A nanobody against an ABM domain-containing protein

The binder covers a patch where a helical stretch of the target runs beside the edge of a sheet, mixing hydrophobic side chains, charged groups and exposed backbone. The target is an ABM domain-containing protein from Alphaproteobacteria, possibly one domain of a longer chain.

Target sequence: MYARIINITAQSETQLTMWQEMFKNIGSKNLTELGAIQITLTKISPNKAVLVNIYKDKNTAVKVFQNTKDKVSELSKLLKMEINEGEVVFSQNLLTQE

Starting nanobody: EVQLLESGGGLVQPGGSLRLSCAASGRILRTHRSAWFRQAPGKERELVSEIYLGDITRYADSVKGRFTISRDNSKNTLYLQMNSLKPEDTAVYYCNAFIQVNGVLEEYWGQGTLVTVSS

Here is the predicted structure of the unmutated complex.
Amino acid sequence: MYARIINITAQSETQLTMWQEMFKNIGSKNLTELGAIQITLTKISPNKAVLVNIYKDKNTAVKVFQNTKDKVSELSKLLKMEINEGEVVFSQNLLTQE
Amino acid sequence: EVQLLESGGGLVQPGGSLRLSCAASGRILRTHRSAWFRQAPGKERELVSEIYLGDITRYADSVKGRFTISRDNSKNTLYLQMNSLKPEDTAVYYCNAFIQVNGVLEEYWGQGTLVTVSS
């Protein structure tokens, strides 16, 4: 599995909230169609969030980047986006077991 | 400011080889995708090769097996090794990259370097 991790810093709480709604309604569905197998968006503070997208492999993550890079570039000029990525070396989901 | 500067173009005979370089300057946090494009006279610019973070590479069918894209992250330099050159490879070659600087992901282009393959 391969992860892309995006640290988001908005100019205001209102801007972050607007982006989060757009992401939940549109962006998440697009990422799922392109091959994301897990998507987690976490609000850290009023103007900061972390998006974690998990893909089956590096090739899938590259395909997603190819299809989204121009939009990500535009959005990053409005909401700062620090983009990191790497191989997932451990993953366990215990929430659904009980 | 981030700037991309290509070098290594020139005149070469069919069957010859050239190595293009693209040096990136400025305060670069991370290069997510780098690419070589080319434009022949009277033609549309076309993708030649690309390399992504994590070293996934792709090539246009017309250059596959002859060209190799690589990079040296310690020098912020992208390379294109071009072997078995054909007259059809004659073009201006452009370096392109999506680079993250201070939370902004932007696309950058070099000015181009001319490659001429001729007898």

Numbering is sequential along each chain and follows no antibody scheme. All structures and outcomes here are computed, with a prediction model scoring each interface in place of any experiment. Substitutions are always in the binder, and each mutant is made from and compared with the reference, the best design so far.

The first mutant is R30A/I56L. R30, in CDR1, hydrogen bonds to target N84 and the I83 backbone, while I56, in CDR2, rests on target K58 and V62. The mutant is inferior by the score. L56 keeps its contacts and adds target N59, but A30 makes no lasting contact, and binder R33 leaves target K69. The lost hydrogen bonds may contribute, though neither substitution is tested alone.

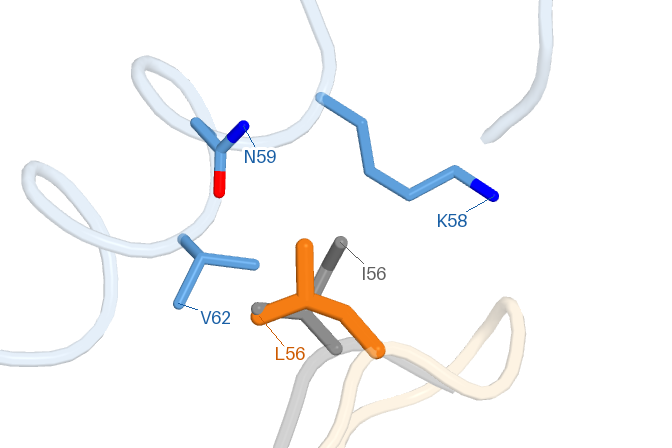
I56L beside target K58, N59 and V62, with the old side chain gray, the new one orange and target residues blue. These views use one predicted model apiece and draw its polar contacts as dashes; the text follows the consensus of the predictions, so the two can differ.

H32F/R33Q changes two CDR1 neighbours: H32 lies against target F65 and I83, and R33 against target K69. This pair is superior by the score and becomes the reference. F32 offers the same partners a nonpolar ring, and Q33 hydrogen bonds to target Q66. Better hydrophobic packing and the removal of a positive charge beside a lysine probably both help.

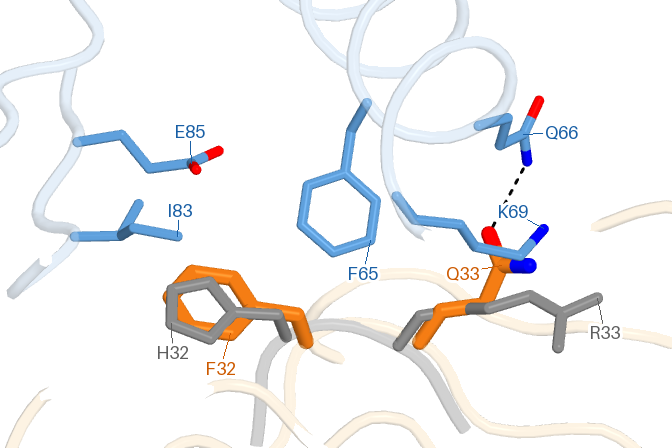
H32F and R33Q with target F65, Q66, K69, I83 and E85.

In Y52L/G103W, the outgoing tyrosine packs on target V62, F65 and E85 and now hydrogen bonds to R4 and E85. The CDR3 glycine bonds through its backbone to target M81 and E82. By the score, the mutant is far inferior. L52 retains only V62, and W103 leans on target K80, M81 and E82 without those backbone bonds. Added bulk seems a poor exchange for close backbone pairing.

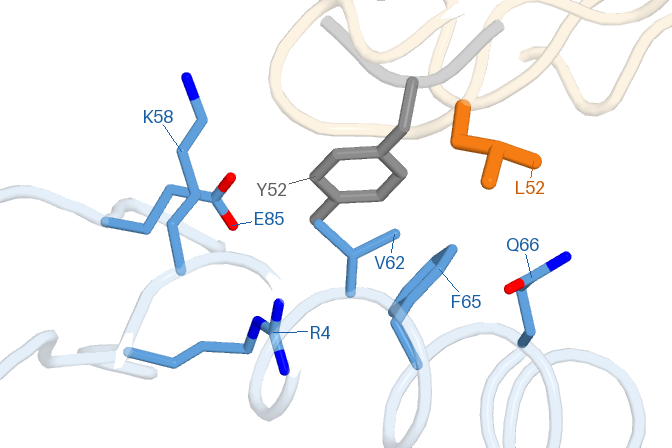
Y52L with target R4, V62, F65 and E85.

Y52R/F98W/E107G replaces the same tyrosine, along with F98, which touches target K69, and E107, which sits near the similarly charged target D70. The result is far inferior by the score. The model cannot place the binder reliably, so any explanation is tentative, but arginine would suit the hydrophobic V62 and F65 poorly.

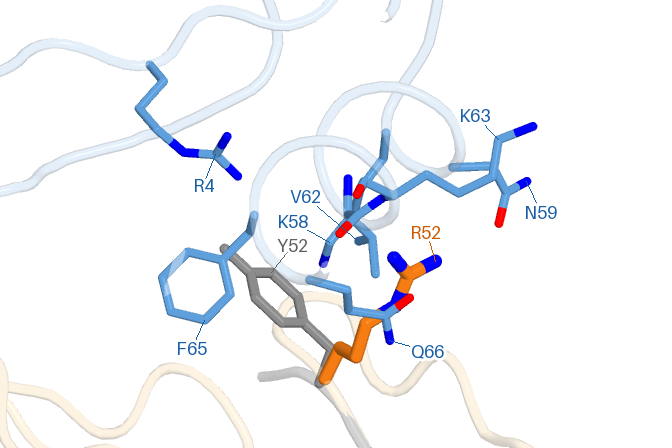
Y52R laid onto the reference pose, near target R4, V62, F65 and Q66.

Next comes R30V/F32W/L53R. In this reference R30 only grazes target I83, N84 and E85, F32 lies on F65 and I83, and L53 touches E85. The score is about level, and the reference stays. W32 extends to target N84 and E85, V30 makes no persistent contact, and R53 hardly reaches E85. Position 32 appears to have room for a larger ring, although gains and losses could be cancelling.

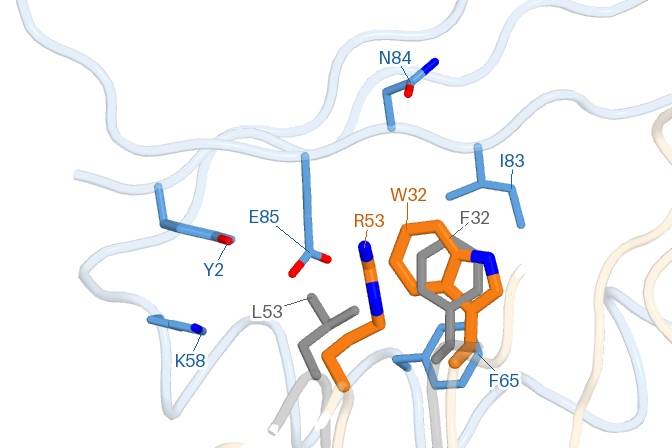
F32W and L53R with target F65, I83, N84 and E85.

G54S/I56V/F98Y alters a glycine with no regular contact, the isoleucine on target K58 and V62, and the phenylalanine on target K69. It proves superior by the score, and all three are carried forward. S54 meets target Y2 and K58, bonding to K58 through its own backbone, and V56 keeps both partners. Y98 adds packing on target F65 and a hydrogen bond to D70. Binder Y52 meanwhile trades target R4 and E85 for Q66. These modest changes plausibly add polar contacts without crowding.

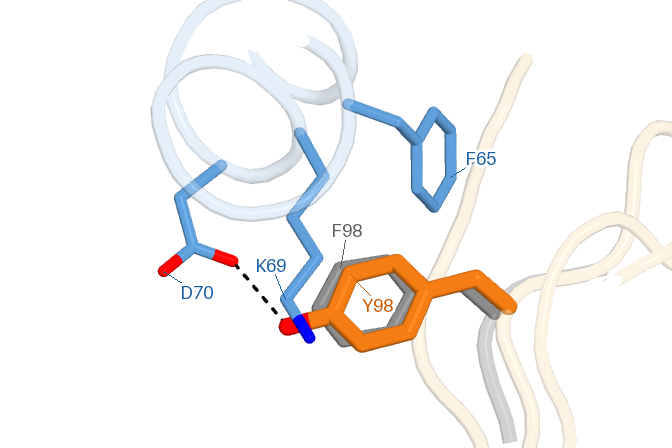
F98Y with target F65, K69 and D70.

Y52A/L53R/V104Y removes the ring from target V62, F65 and Q66, the leucine from E85, and a valine that skims S76 and K77. The score marks it far inferior. A52 touches only V62, R53 makes glancing contacts, and Y104 settles on target S76 and K80. Even a new salt bridge from binder R30 to target E82 does not compensate. Since L53R also appeared in a level mutant, the missing ring is the likelier cause.

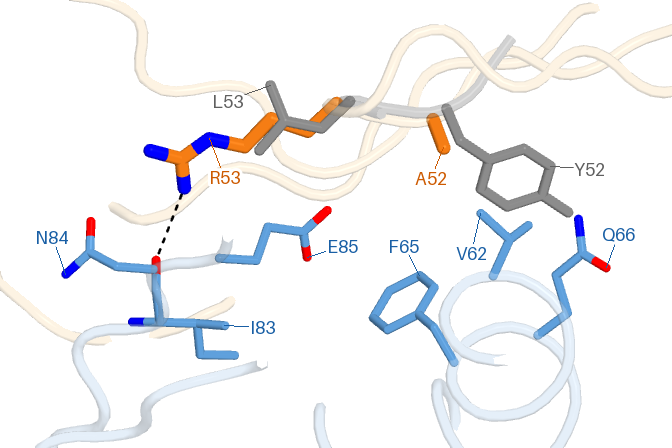
Y52A and L53R with target V62, F65, Q66, I83 and E85.

In R58N/Q100E/L105H, binder R58 starts out just brushing target N59 and V62. Q100 hydrogen bonds to target E82 and the I83 backbone. L105 packs on target F65 and V72, with its backbone bonded to S73 and S76. Superior by the score, this mutant is the new reference. H105 keeps those backbone bonds, packs on target V72 and I83, and gains a hydrogen bond to the M81 backbone. E100 retains the I83 bond, N58 scarcely meets target Q66, and binder Y98 switches its bond from target D70 to the K69 backbone. Histidine's ability to both pack and bond may explain the gain, since an acid beside E82 offers no obvious benefit.

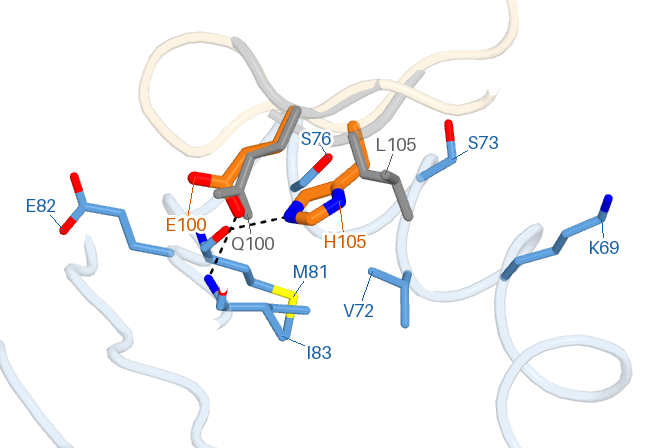
L105H and Q100E with target V72, S73, S76, M81, E82 and I83.

R30Y/E100W/N102E changes three residues along the target strand: R30 bonds to N84, E100 touches E82 and bonds to the I83 backbone, and N102 lightly contacts K80. This combination is far inferior by the score. No trustworthy pose emerges, but two large rings may crowd the strand edge where polar groups had bonded.

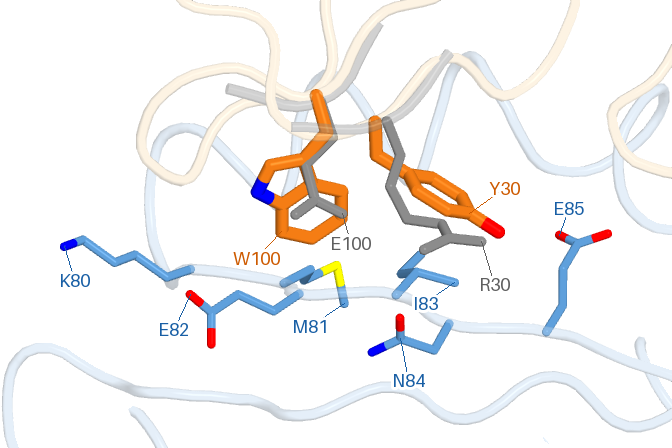
E100W and R30Y laid onto the reference pose, along target K80 to E85.

Q33P/S54Y replaces a glutamine that now packs on target F65 and bonds to K69, and the serine against target Y2 and K58. It comes out far inferior by the score, with the binder's position uncertain. Proline restricts the backbone and cannot make glutamine's bond, while tyrosine may be too large for the serine's place.

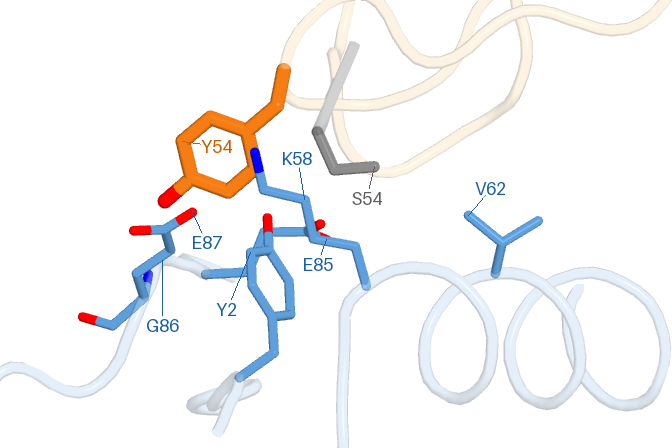
S54Y laid onto the reference pose, near target Y2, K58, V62 and E85.

S54E/V104Q changes that serine again, together with the valine at the fringe of target S76 and K77. By the score it is inferior. E54 holds no steady contact despite the nearby target K58, Q104 only grazes S76, and binder Q33 and Y52 change bonding partners. The serine's close fit was probably worth more than a possible charge pair.

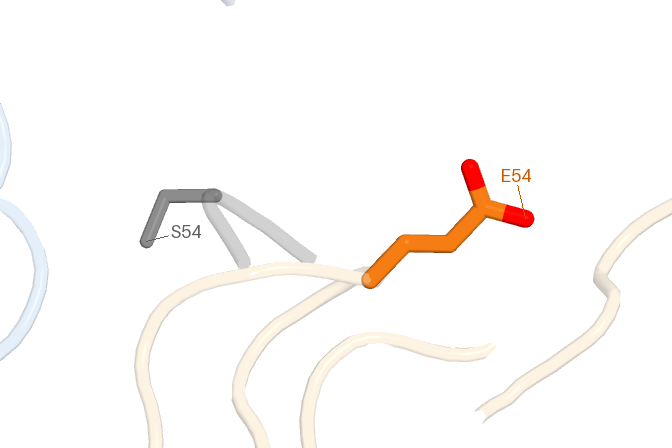
S54E with the old binder laid onto the new pose and no target residue close enough to draw.

Y98F/N102Y/G103D falls entirely in CDR3. Y98 packs on target F65 and K69 and bonds to the K69 backbone, N102 brushes K80, and G103 pairs backbone to backbone with M81. The mutant scores as far inferior. F98 still packs but loses its bond, and Y102 finds no partner. D103 keeps the pairing yet brings a negative charge near target E82, while binder E100 loses E82 and I83. Repulsion may add to the cost of any side chain at 103.

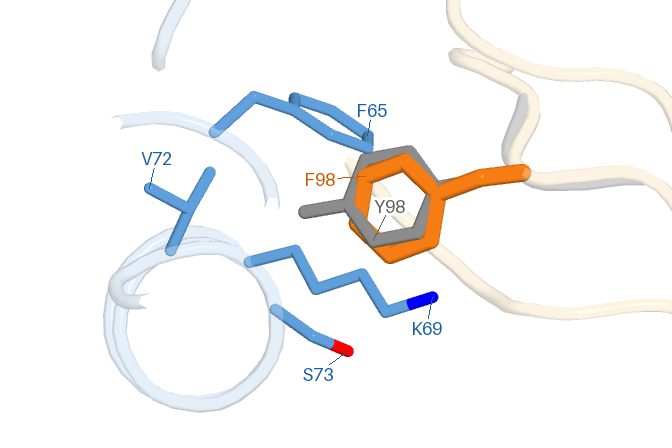
Y98F with target F65, K69, V72 and S73.

R30W/G103S replaces the arginine bonded to target N84 and the glycine paired with target M81. The outcome is far inferior by the score. W30 makes no lasting contact, and binder Q33 loses its bond to target K69. S103 preserves the pairing and touches target K80, so the contacts do not fully explain so large a drop. The loop may need glycine's backbone freedom.

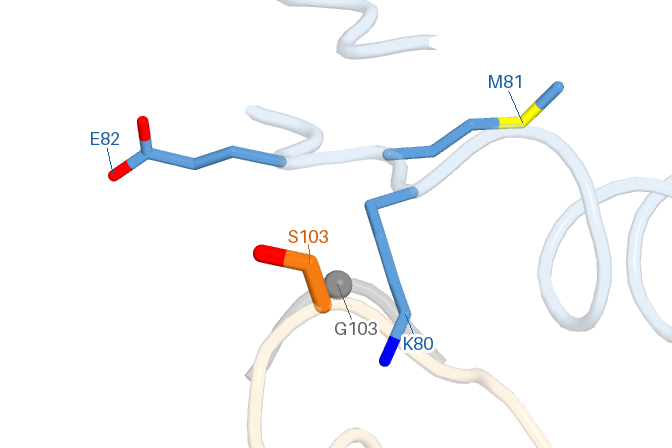
G103S with target K80, M81 and E82.

In E50R/Y52N, E50 is only marginally in contact with target Q66, whereas Y52 bonds to Q66 and covers V62 and F65. The score puts this pair far below the reference, and no dependable pose results. Asparagine is likely too small and polar to replace the ring, and arginine adds positive charge near a lysine-rich helix.

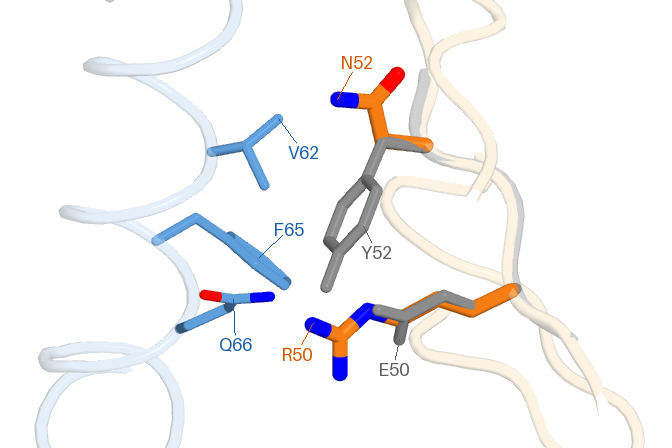
Y52N and E50R laid onto the reference pose, near target V62, F65 and Q66.

R30Y/V56P/G103N touches all three loops, at the contacts with target N84, with K58 and V62, and with M81, respectively. It is far inferior by the score. The binder shifts, Y30 and P56 hold no steady contacts, and N103 touches target K80 without pairing with M81. Losing several footholds together probably explains the movement.

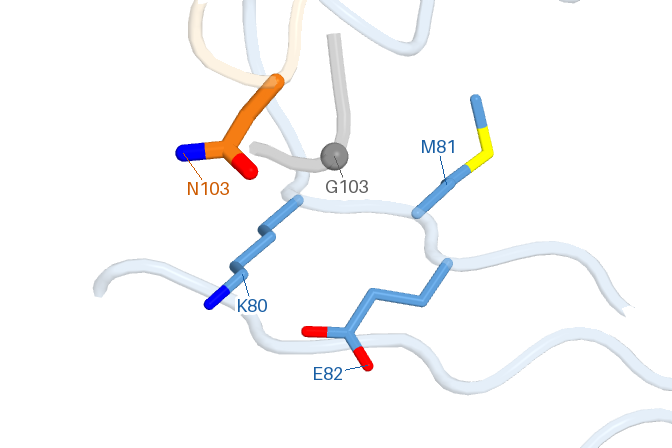
G103N with target K80, M81 and E82.

Y98S/G103Y exchanges the ring on target F65 and K69 for a small side chain, and the glycine against target M81 for a ring. Its score is far inferior, and the model settles on no convincing placement. Serine would presumably leave the helix uncovered while tyrosine obstructs the strand pairing.

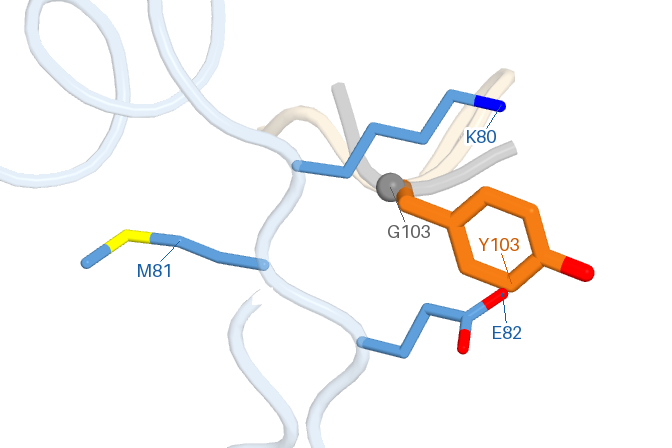
G103Y laid onto the reference pose, near target K80, M81 and E82.

E50K/N102S/G103S alters the light contacts with target Q66 and K80, plus the glycine paired with target M81. By the score this is far inferior, and its pose is unresolved. Both a positive charge at 50 and serine at 103 have featured in earlier losses, so either could be responsible.

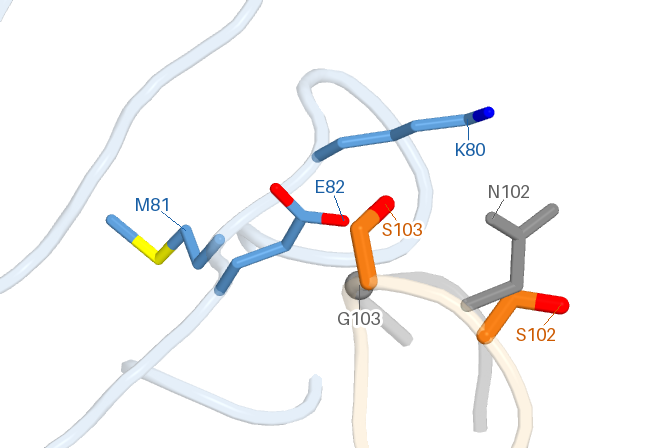
G103S and N102S laid onto the reference pose, near target K80, M81 and E82.

F32Y/S54L/G103Y changes the ring on target F65 and I83, the serine on Y2 and K58, and the glycine at M81. The score rates it far inferior. Y32 keeps both partners, but L54 loses target K58, Y103 touches only K80, and binder E100 comes away from the strand. Bulk at 54 and 103 is a likelier cause than the added hydroxyl at 32.

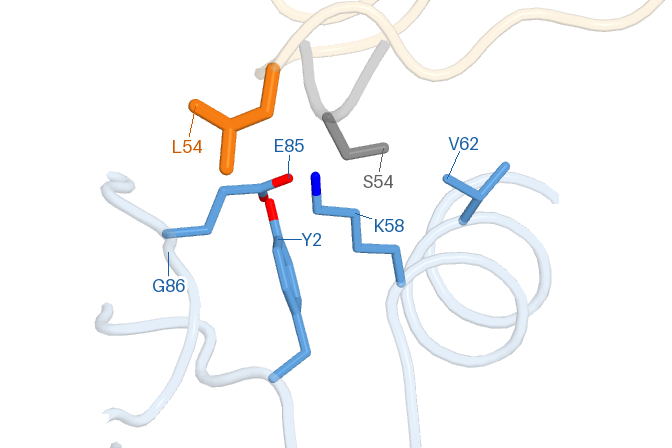
S54L with target Y2, K58, V62 and E85.

L29S/V104R replaces a leucine that by now has no regular target contact and the valine skimming target S76 and K77. The mutant is superior by the score and becomes the reference. S29 remains out of contact. R104 packs on S76 but lies near the like charge of K77, which binder E106 no longer touches. These contacts do not readily explain the gain.

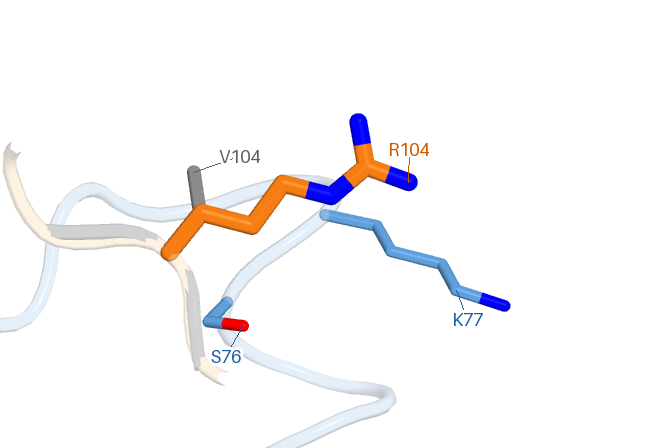
V104R with target S76 and K77.

That reference is the best design overall. It carries L29S/H32F/R33Q/G54S/I56V/R58N/F98Y/Q100E/V104R/L105H, is far superior to the start by the score, and has a confidently predicted interface.

Final nanobody: EVQLLESGGGLVQPGGSLRLSCAASGRISRTFQSAWFRQAPGKERELVSEIYLSDVTNYADSVKGRFTISRDNSKNTLYLQMNSLKPEDTAVYYCNAYIEVNGRHEEYWGQGTLVTVSS

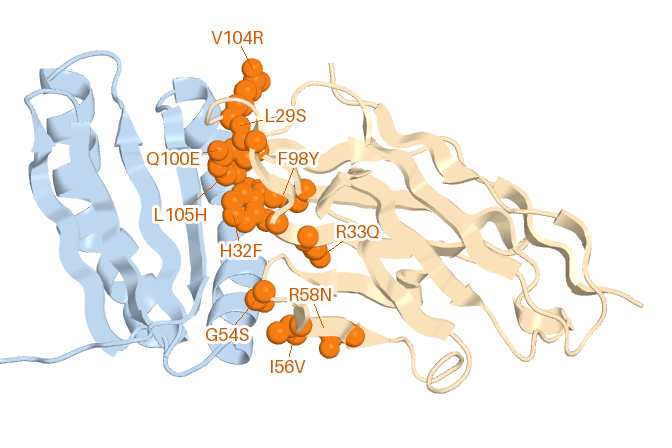
The final complex, with the target pale blue, the binder pale orange and side chains that differ from the start as orange spheres.

The predictions favor a binder that covers the target's hydrophobic V62, F65 and I83 with aromatic rings and hydrogen bonds to the strand from M81 to N84. Because substitutions always came in groups, each preference is an inference. On the helical side, the favored binder residues are tyrosine at 52 and 98, a nonpolar ring at 32, neutral glutamine at 33 beside target K69, and compact serine and valine at 54 and 56 around target K58. Along the strand, they are glycine at 103 for backbone pairing, histidine at 105 to pack and bond, and polar side chains at 30 and 100 that reach the I83 backbone.

The predictions argue most consistently against replacing binder Y52 or G103, as every mutant that does so is far inferior. They also discourage large or acidic side chains at 54, large rings at 30 or 100, positive charge at 50, and proline at 33 or 56.